Substitutions in a nanobody against a Catellatospora anti-sigma factor antagonist

The surface covered by this nanobody was a mostly helical patch on an anti-sigma factor antagonist from Catellatospora, where hydrophobic side chains and a short loop lay among charged residues. All structures here were modeled, so every effect on binding is a prediction rather than a measurement.

Target sequence: MSGTPAFEVRCRPGPDGVDVAVRGEIDLAVCDLLVAELRDAVKLGDPVVVDLAEVTFIDSTGVRALFEGYRAAEQIGHRLRVKNAHDWVARVLSITGVLDVLGAPEEADEAPGIRGGLAEPPGGAEPPRR

Starting nanobody: EVQLVESGGGLVQAGGSLGLSCSASGLTFSAVQMGWYRQAPGKQREFVARINIFDYTDYADTVKGRFTISRDNAKNTVYLQMNSLKPEDTAVYYCSSLYSYDGNYWGQGTLVTVSS

This is the structural model for those sequences.
């Protein structure tokens, strides 16, 4: 039957950092809660990896919420990254240029490379490094 | 209809400065990453600079410290300030929207010539 999936955030600290699983839709209704959860996760460990596999929608407020988490990590010398963005979510993160920041590993140019879900720009020269 | 229109190109002496602008229409400017590329005669088009929606920037190594990208969302405009210009900076400069819904959009380009 039709229904909106409930928004959920699950935080799992471990020896290699903090996994944060997010489910549902990330919009104005939940952005403050998401920011609070990410800031808490950042304090618990490094890196924080936000798993977007079960996220089906994101708007501009959701993008800002993810980026606020990234900035909170950066402020204390920690790292925050996303993974498993797909479909609409991957497209939004790519066209805003936010995925290049959130999807890269901390070591310079050792990022996972081109994010999945969206093609490279056609016809243009690529940056010298990835 | 998306249109990107560059302006500000011209002839400048080595060591000089030049500012480029790119006016964008037909897209939600504040929601997309913008960039500058250039193509010198006989060479492949190459990346120069990009700026995301939160003003985080990235530059080609060959221009770091000399070029500055910025954006003004109120004017739907992205800028490239080029200082300490060298003859090897001579190229046609293109404004771009790198990952749009319909693919990438490019301006027509503006020629920058740096003479010694």
């Amino acid at each position: 039957m039709s229904g909106t999936p409930a928004f959920e955030v699950r935080c799992r600290p471990g020896p290699d950092g903090v996994d944060v699983a997010v489910r549902g839709e990330i919009d104005l209704a939940v952005c403050d809660l998401l920011v609070a959860e990410l800031r808490d996760a950042v304090k618990l460990g490094d890196p924080v990896v936000v798993d977007l596999a079960e996220v089906t929608f994101i708007d501009s407020t959701g993008v800002r919420a993810l980026f606020e988490g990234y900035r909170a990590a950066e402020q204390i010398g920690h790292r925050l990254r996303v993974k498993n963005a797909h479909d609409w979510v991957a497209r939004v993160l790519s066209i805003t240029g936010v995925l290049d920041v959130l999807g890269a590993p901390e070591e310079a140019d050792e990022a996972p490379g081109i994010r999945g879900g969206l093609a490279e720009p056609p016809g243009g020269a690529e940056p010298p490094r990835r | 209809e998306v249109q990107l229109v560059e302006s500000g190109g011209g002839l400048v002496q080595a060591g000089g400065s030049l500012g480029l602008s790119c006016s964008a229409s037909g897209l939600t400017f504040s929601a997309v990453q913008m960039g500058w590329y250039r193509q010198a005669p006989g060479k492949q088009r190459e990346f120069v600079a990009r700026i995301n929606i939160f003003d985080y920037t990235d530059y080609a190594d060959t221009v770091k410290g000399r070029f500055t990208i910025s954006r003004d969302n109120a004017k739907n405009t992205v800028y490239l300030q080029m200082n300490s210009l060298k003859p090897e900076d001579t190229a046609v400069y293109y404004c771009s929207s790198l990952y749009s819904y319909d693919g990438n959009y490019w301006g027509q380009g503006t020629l920058v010539t740096v003479s010694s």

Residues are numbered sequentially along each chain, without an antibody numbering scheme. Substitutions always refer to the binder, and each round was made on the running best and compared with it.

1. The predicted outcome of V32E with Y56F was a large loss of target engagement. In CDR1, V32 had grazed target I95 and T96, while Y56 in CDR2 had rested on target F67, Y70 and V101 and hydrogen-bonded to E74. The variant had no reliable pose. Either the new charge near a nonpolar patch or the missing hydroxyl could have contributed.

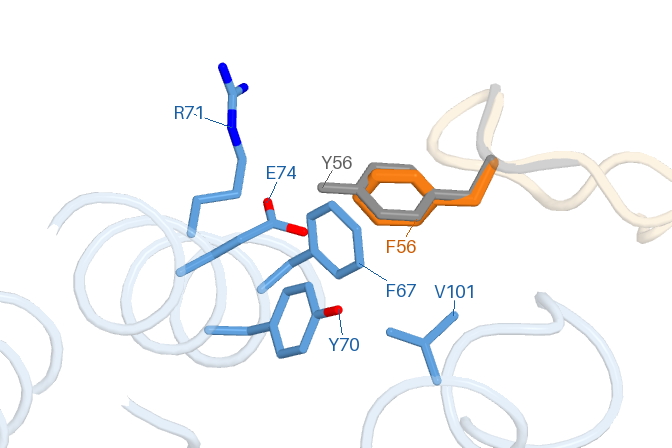
Y56F overlaid on the earlier pose near target F67, Y70 and E74, with the old side chain gray, the new one orange and target residues blue. Only one of the repeated predictions is pictured each time, with dashes for its possible hydrogen bonds; the text follows the consensus of the predictions, so the two can differ.

2. The double mutant Y101M, N104H showed enhanced predicted binding and became the running best. In CDR3, M101 kept the tyrosine's contact with target R91 but not W88, and position 104 made no lasting contact before or after. The binder shifted, bringing its Q33 and R50 onto target D100, while its N52 lost a hydrogen bond to the target G97 backbone. Neither substitution could be credited alone.

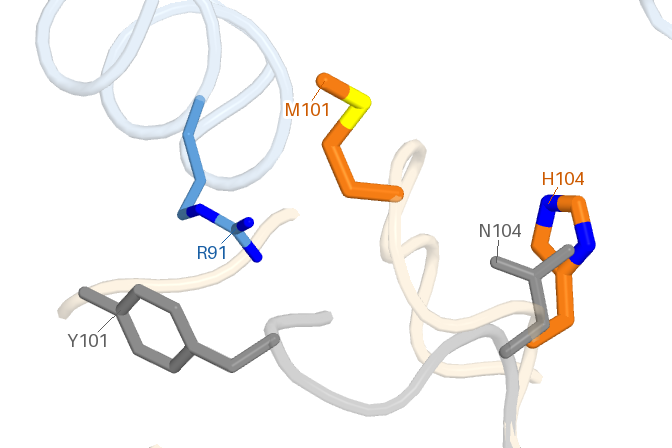
Y101M and N104H with target R91, the old binder overlaid on the new pose.

3. As a result of N52E, predicted affinity fell sharply. N52 in CDR2 had sat against target G97, and with glutamate no dependable pose emerged. Glycine lets a partner come very close to the backbone, which may have left little room for a longer, charged side chain.

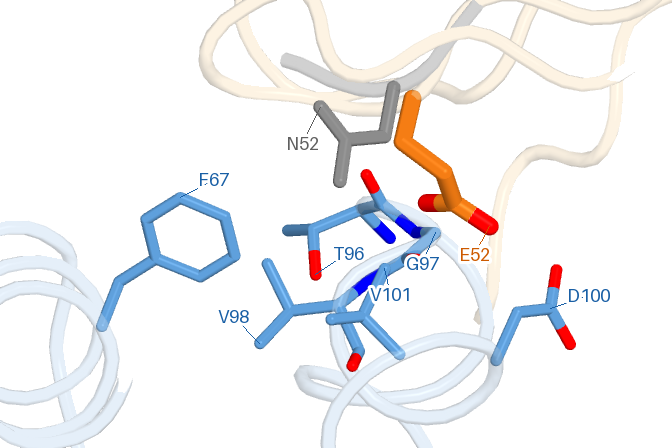
N52E overlaid on the earlier pose near target G97, V98 and D100.

4. Upon F54Y with Y56F, the complex was predicted to form much less readily. F54 in CDR2 had nestled among target V63, R64, F67 and V98, and the variant could not be placed with confidence. The pair added a hydroxyl in largely nonpolar surroundings and removed the one bonded to target E74, and either might have been costly.

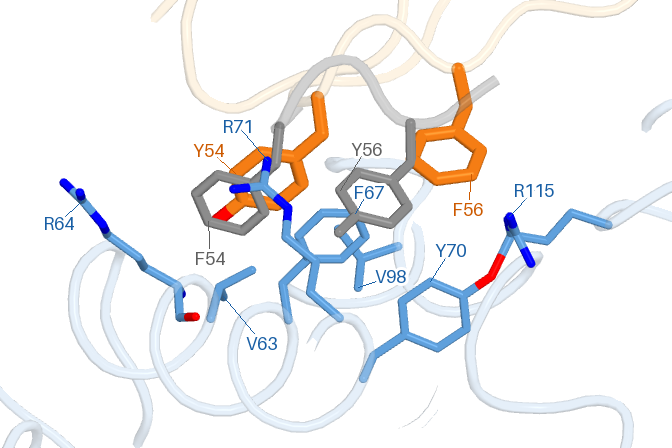
F54Y and Y56F with target V63, R64, F67, Y70 and V98.

5. The outcome of R50F with S100I was a large predicted loss. R50 in CDR2 had formed a salt bridge with target D100, and S100 in CDR3 had only brushed target S94 and I95. No trustworthy pose remained. Phenylalanine cannot pair with a carboxylate, though the bulkier isoleucine may also have mattered.

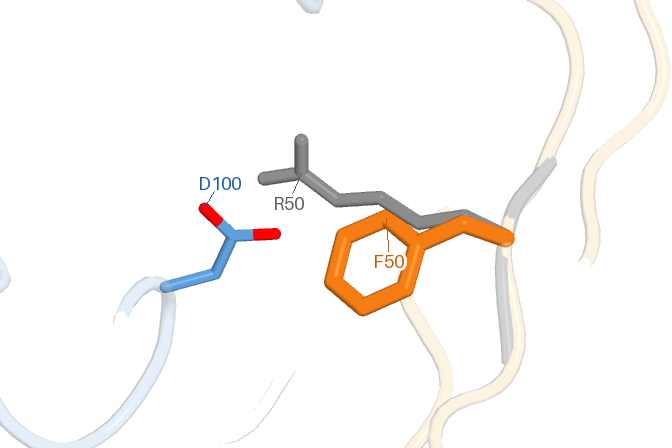
R50F overlaid on the earlier pose beside target D100.

6. Mutant A31P roughly preserved predicted binding, and the running best stood. In CDR1, the alanine had skimmed target I95 and T96, and the proline skimmed S60 and T96. The pose moved so that binder F29 met target D59, W88 and V92, while binder Q33 and R50 let go of target D100. These changes may have offset each other.

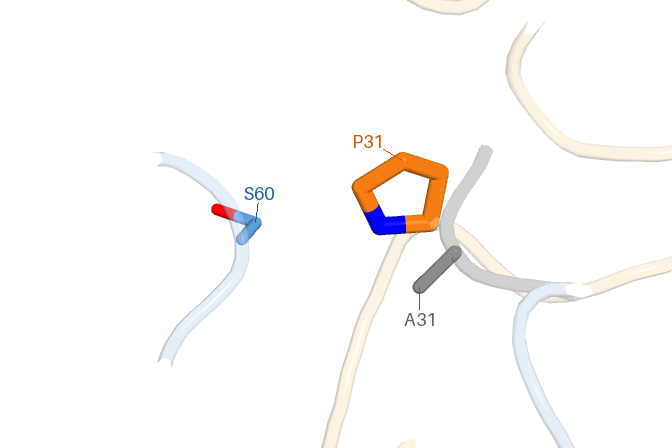
A31P beside target S60.

7. As a result of N52L, modeled affinity dropped steeply. The asparagine had lain against target G97, whereas the leucine variant found no convincing pose. Removing polarity thus fared as poorly as adding charge, suggesting a site sensitive to both shape and chemistry.

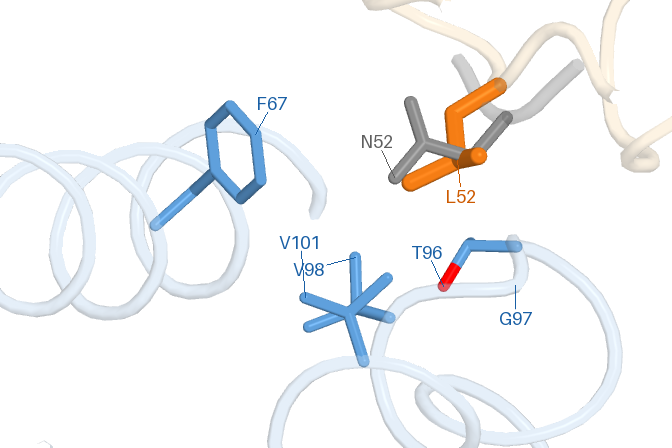
N52L near target F67, G97 and V98.

8. Upon D58Q, the complex was predicted to form more readily, and the substitution was carried forward. The CDR2 aspartate had made no persistent contact, but glutamine hydrogen-bonded to the backbone of target D100, and binder Y56 regained a contact with target V101. A longer, neutral amide can donate a hydrogen bond, and it probably also eased repulsion near the target's acid.

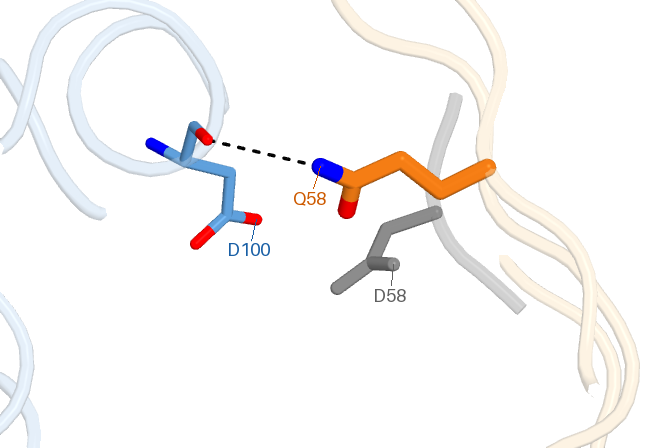
D58Q beside target D100.

9. The predicted outcome of L98P was a large improvement, giving a new running best. Both residues lay against target I95, but CDR3 settled differently: binder Y99 gained a backbone hydrogen bond to target R91, and binder M101 moved from target R91 to A90. Proline restricts the backbone and may have held the loop in a shape suited to this helix.

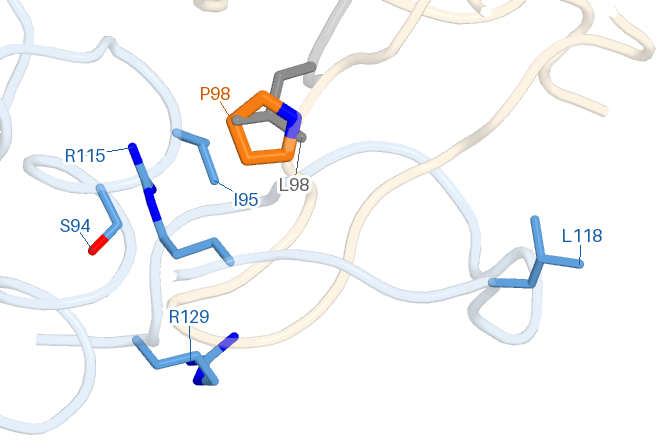
L98P with target S94, I95, R115 and L118.

10. Mutant H104E showed greatly diminished predicted binding. Neither residue touched the target consistently, yet the pose shifted. Binder Q33 and Q58 lost their hydrogen bonds to target D100 and binder M101 left target A90, although binder S100 gained a backbone bond to target R91. The effect seemed indirect, and the contacts did not reveal its cause.

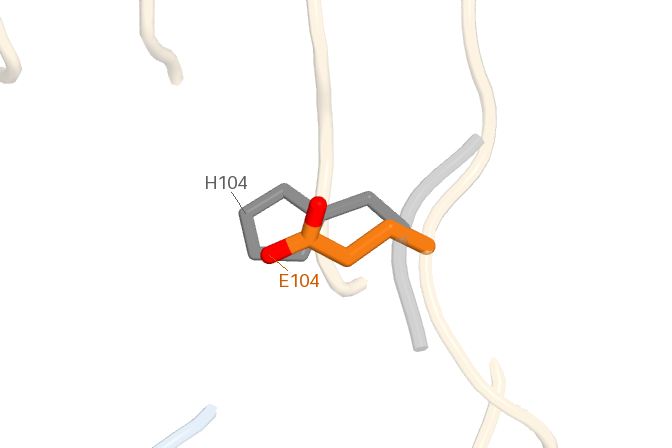
H104E, the old binder overlaid on the new pose, with no target residue close enough to draw.

11. As a result of Y56F alone, predicted affinity decreased. The ring still lay on target F67, Y70 and V101, but its contact and hydrogen bond with E74 were gone. This isolated the value of the hydroxyl, and the milder loss hinted that the partner substitutions had also hurt in rounds 1 and 4, albeit in earlier backgrounds.

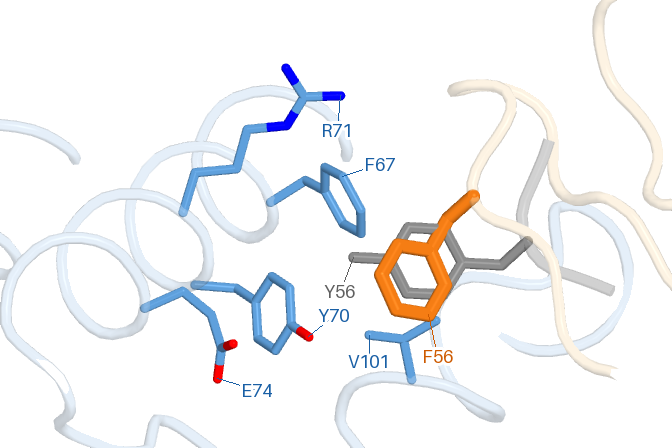
Y56F with target F67, Y70, E74 and V101.

12. Upon N52L with Y59D, the complex was expected to form far less readily. Leucine reached beyond target G97 to V98 and V101, while position 59 in CDR2 lost a faint contact with target D109. CDR3 gained contacts, but binder I53 lost its backbone bond to target T96, F54 left target V98, and Q58 released target D100. The leucine may have pried CDR2 out of place.

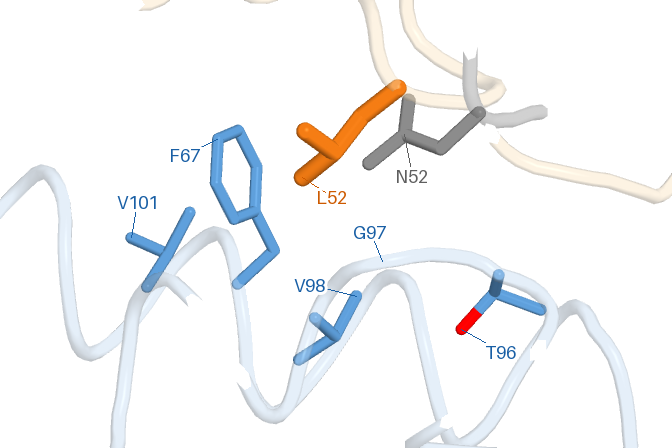
N52L with target T96, G97, V98 and V101.

13. The outcome of Y99S for target engagement was a predicted loss. The tyrosine's backbone had hydrogen-bonded to target R91, whereas serine merely grazed target I95. Binder S100 took up a bond to R91, but binder M101 left target A90. A side chain can influence a backbone bond, and the ring may have helped position CDR3.

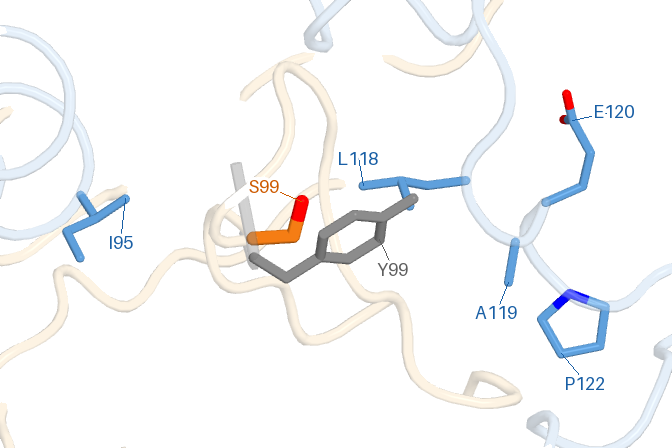
Y99S with target I95, L118, A119 and E120.

14. Mutant N52Q had strongly diminished binding in the models. The amide, one carbon longer, touched target F67 and V101 as well as G97. Despite new contacts elsewhere, binder F54 left target V98, Y56 lost its bond to target E74, and M101 left target A90. Keeping the amide apparently could not make up for the extra length.

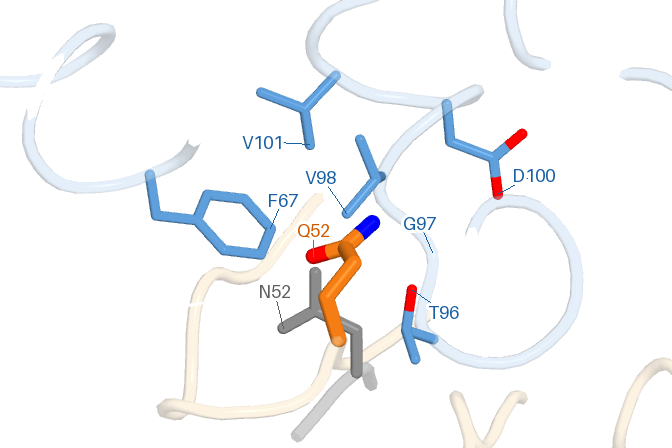
N52Q with target F67, G97, V98 and V101.

15. As a result of H104W, predicted affinity declined. Unlike histidine, tryptophan reached the target, at L118 in its C-terminal tail. Binder M101 returned to target R91, but binder Y99 lost its backbone bond there. As with glutamate, a change at this peripheral position seemed to disturb the fit elsewhere.

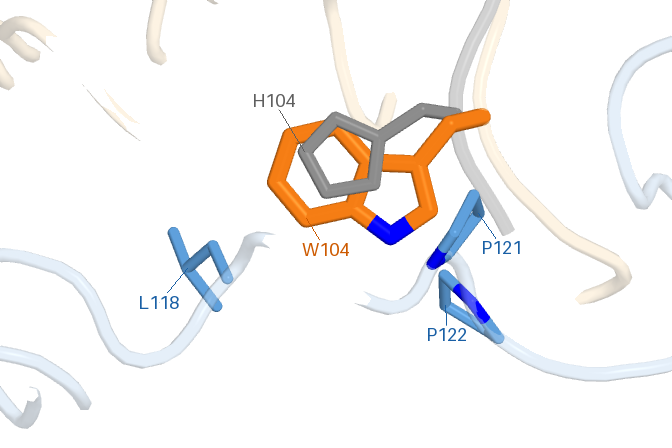
H104W near target L118, P121 and P122, the old binder overlaid on the new pose.

16. Upon Y99M, the complex was predicted to form less readily. Methionine only brushed target R91 and I95, and the backbone hydrogen bond to R91 disappeared. Since a large flexible side chain lost it just as a small polar one had, tyrosine's shape probably mattered.

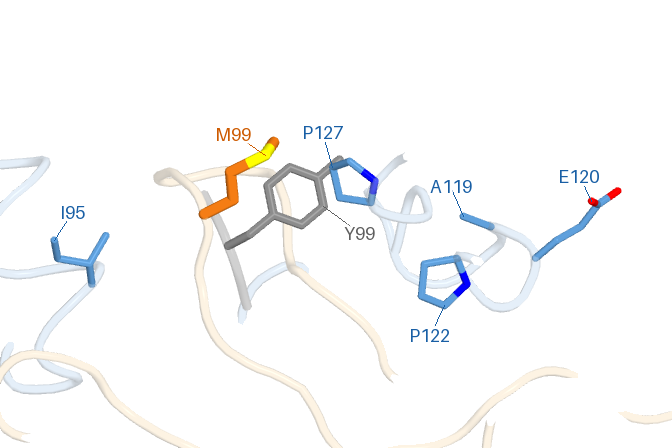
Y99M with target I95, A119, E120 and P122.

17. The predicted outcome of N52L alone, now in the improved background, was a large loss. Leucine again spread from target G97 onto V98 and V101, and the same I53, F54 and Q58 contacts of the binder broke as in round 12. Y59D was therefore not needed for that disruption.

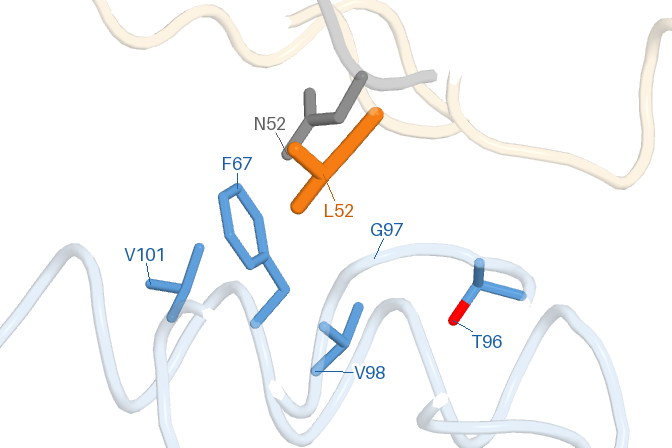
N52L among target F67, G97, V98 and V101.

18. Mutant N52D showed severely diminished predicted binding. The asparagine had rested on target G97, and the aspartate variant had no credible pose. The two are nearly the same size, so bulk could not explain every loss here. The site seemed to need a side chain that was both short and uncharged.

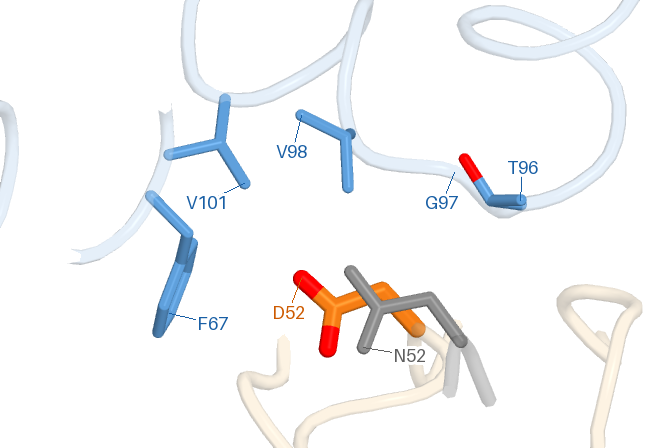
N52D near target T96, G97 and V98.

The best design overall came from round 9 and carried D58Q, L98P, Y101M and N104H. Its predicted binding was far better than that of the start, with a confidently modeled interface.

Final nanobody: EVQLVESGGGLVQAGGSLGLSCSASGLTFSAVQMGWYRQAPGKQREFVARINIFDYTQYADTVKGRFTISRDNAKNTVYLQMNSLKPEDTAVYYCSSPYSMDGHYWGQGTLVTVSS

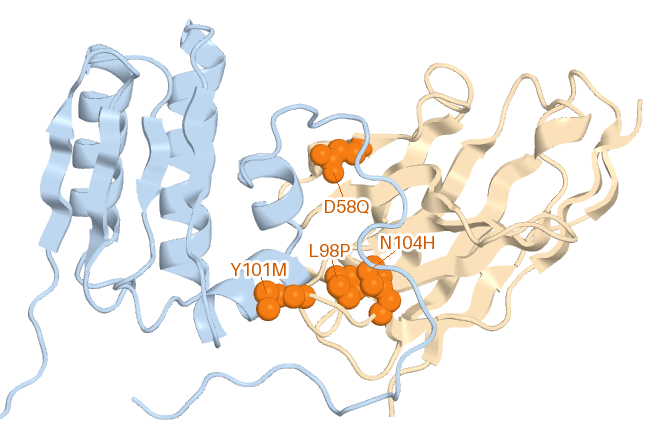
The final complex, with the target pale blue, the binder pale orange and side chains that differ from the start as orange spheres.

The predictions favored a binder that followed the target's I95 to G97 stretch closely, with backbone hydrogen bonds from binder Q33 and I53 and an asparagine at position 52. Beside it, binder F54 supplied a nonpolar ring for target V63, F67 and V98, and Y56 supplied a ring with a hydroxyl for target E74. Target D100 was best met by a positive charge and neutral amides, at binder R50, Q33 and Q58. In CDR3, the models favored proline at 98 and tyrosine at 99, with M101 against target A90. They disfavored longer or acidic residues at 52, an acid at 58, glutamate or tryptophan at 104, and extra hydrophobic contacts gained at the expense of established hydrogen bonds.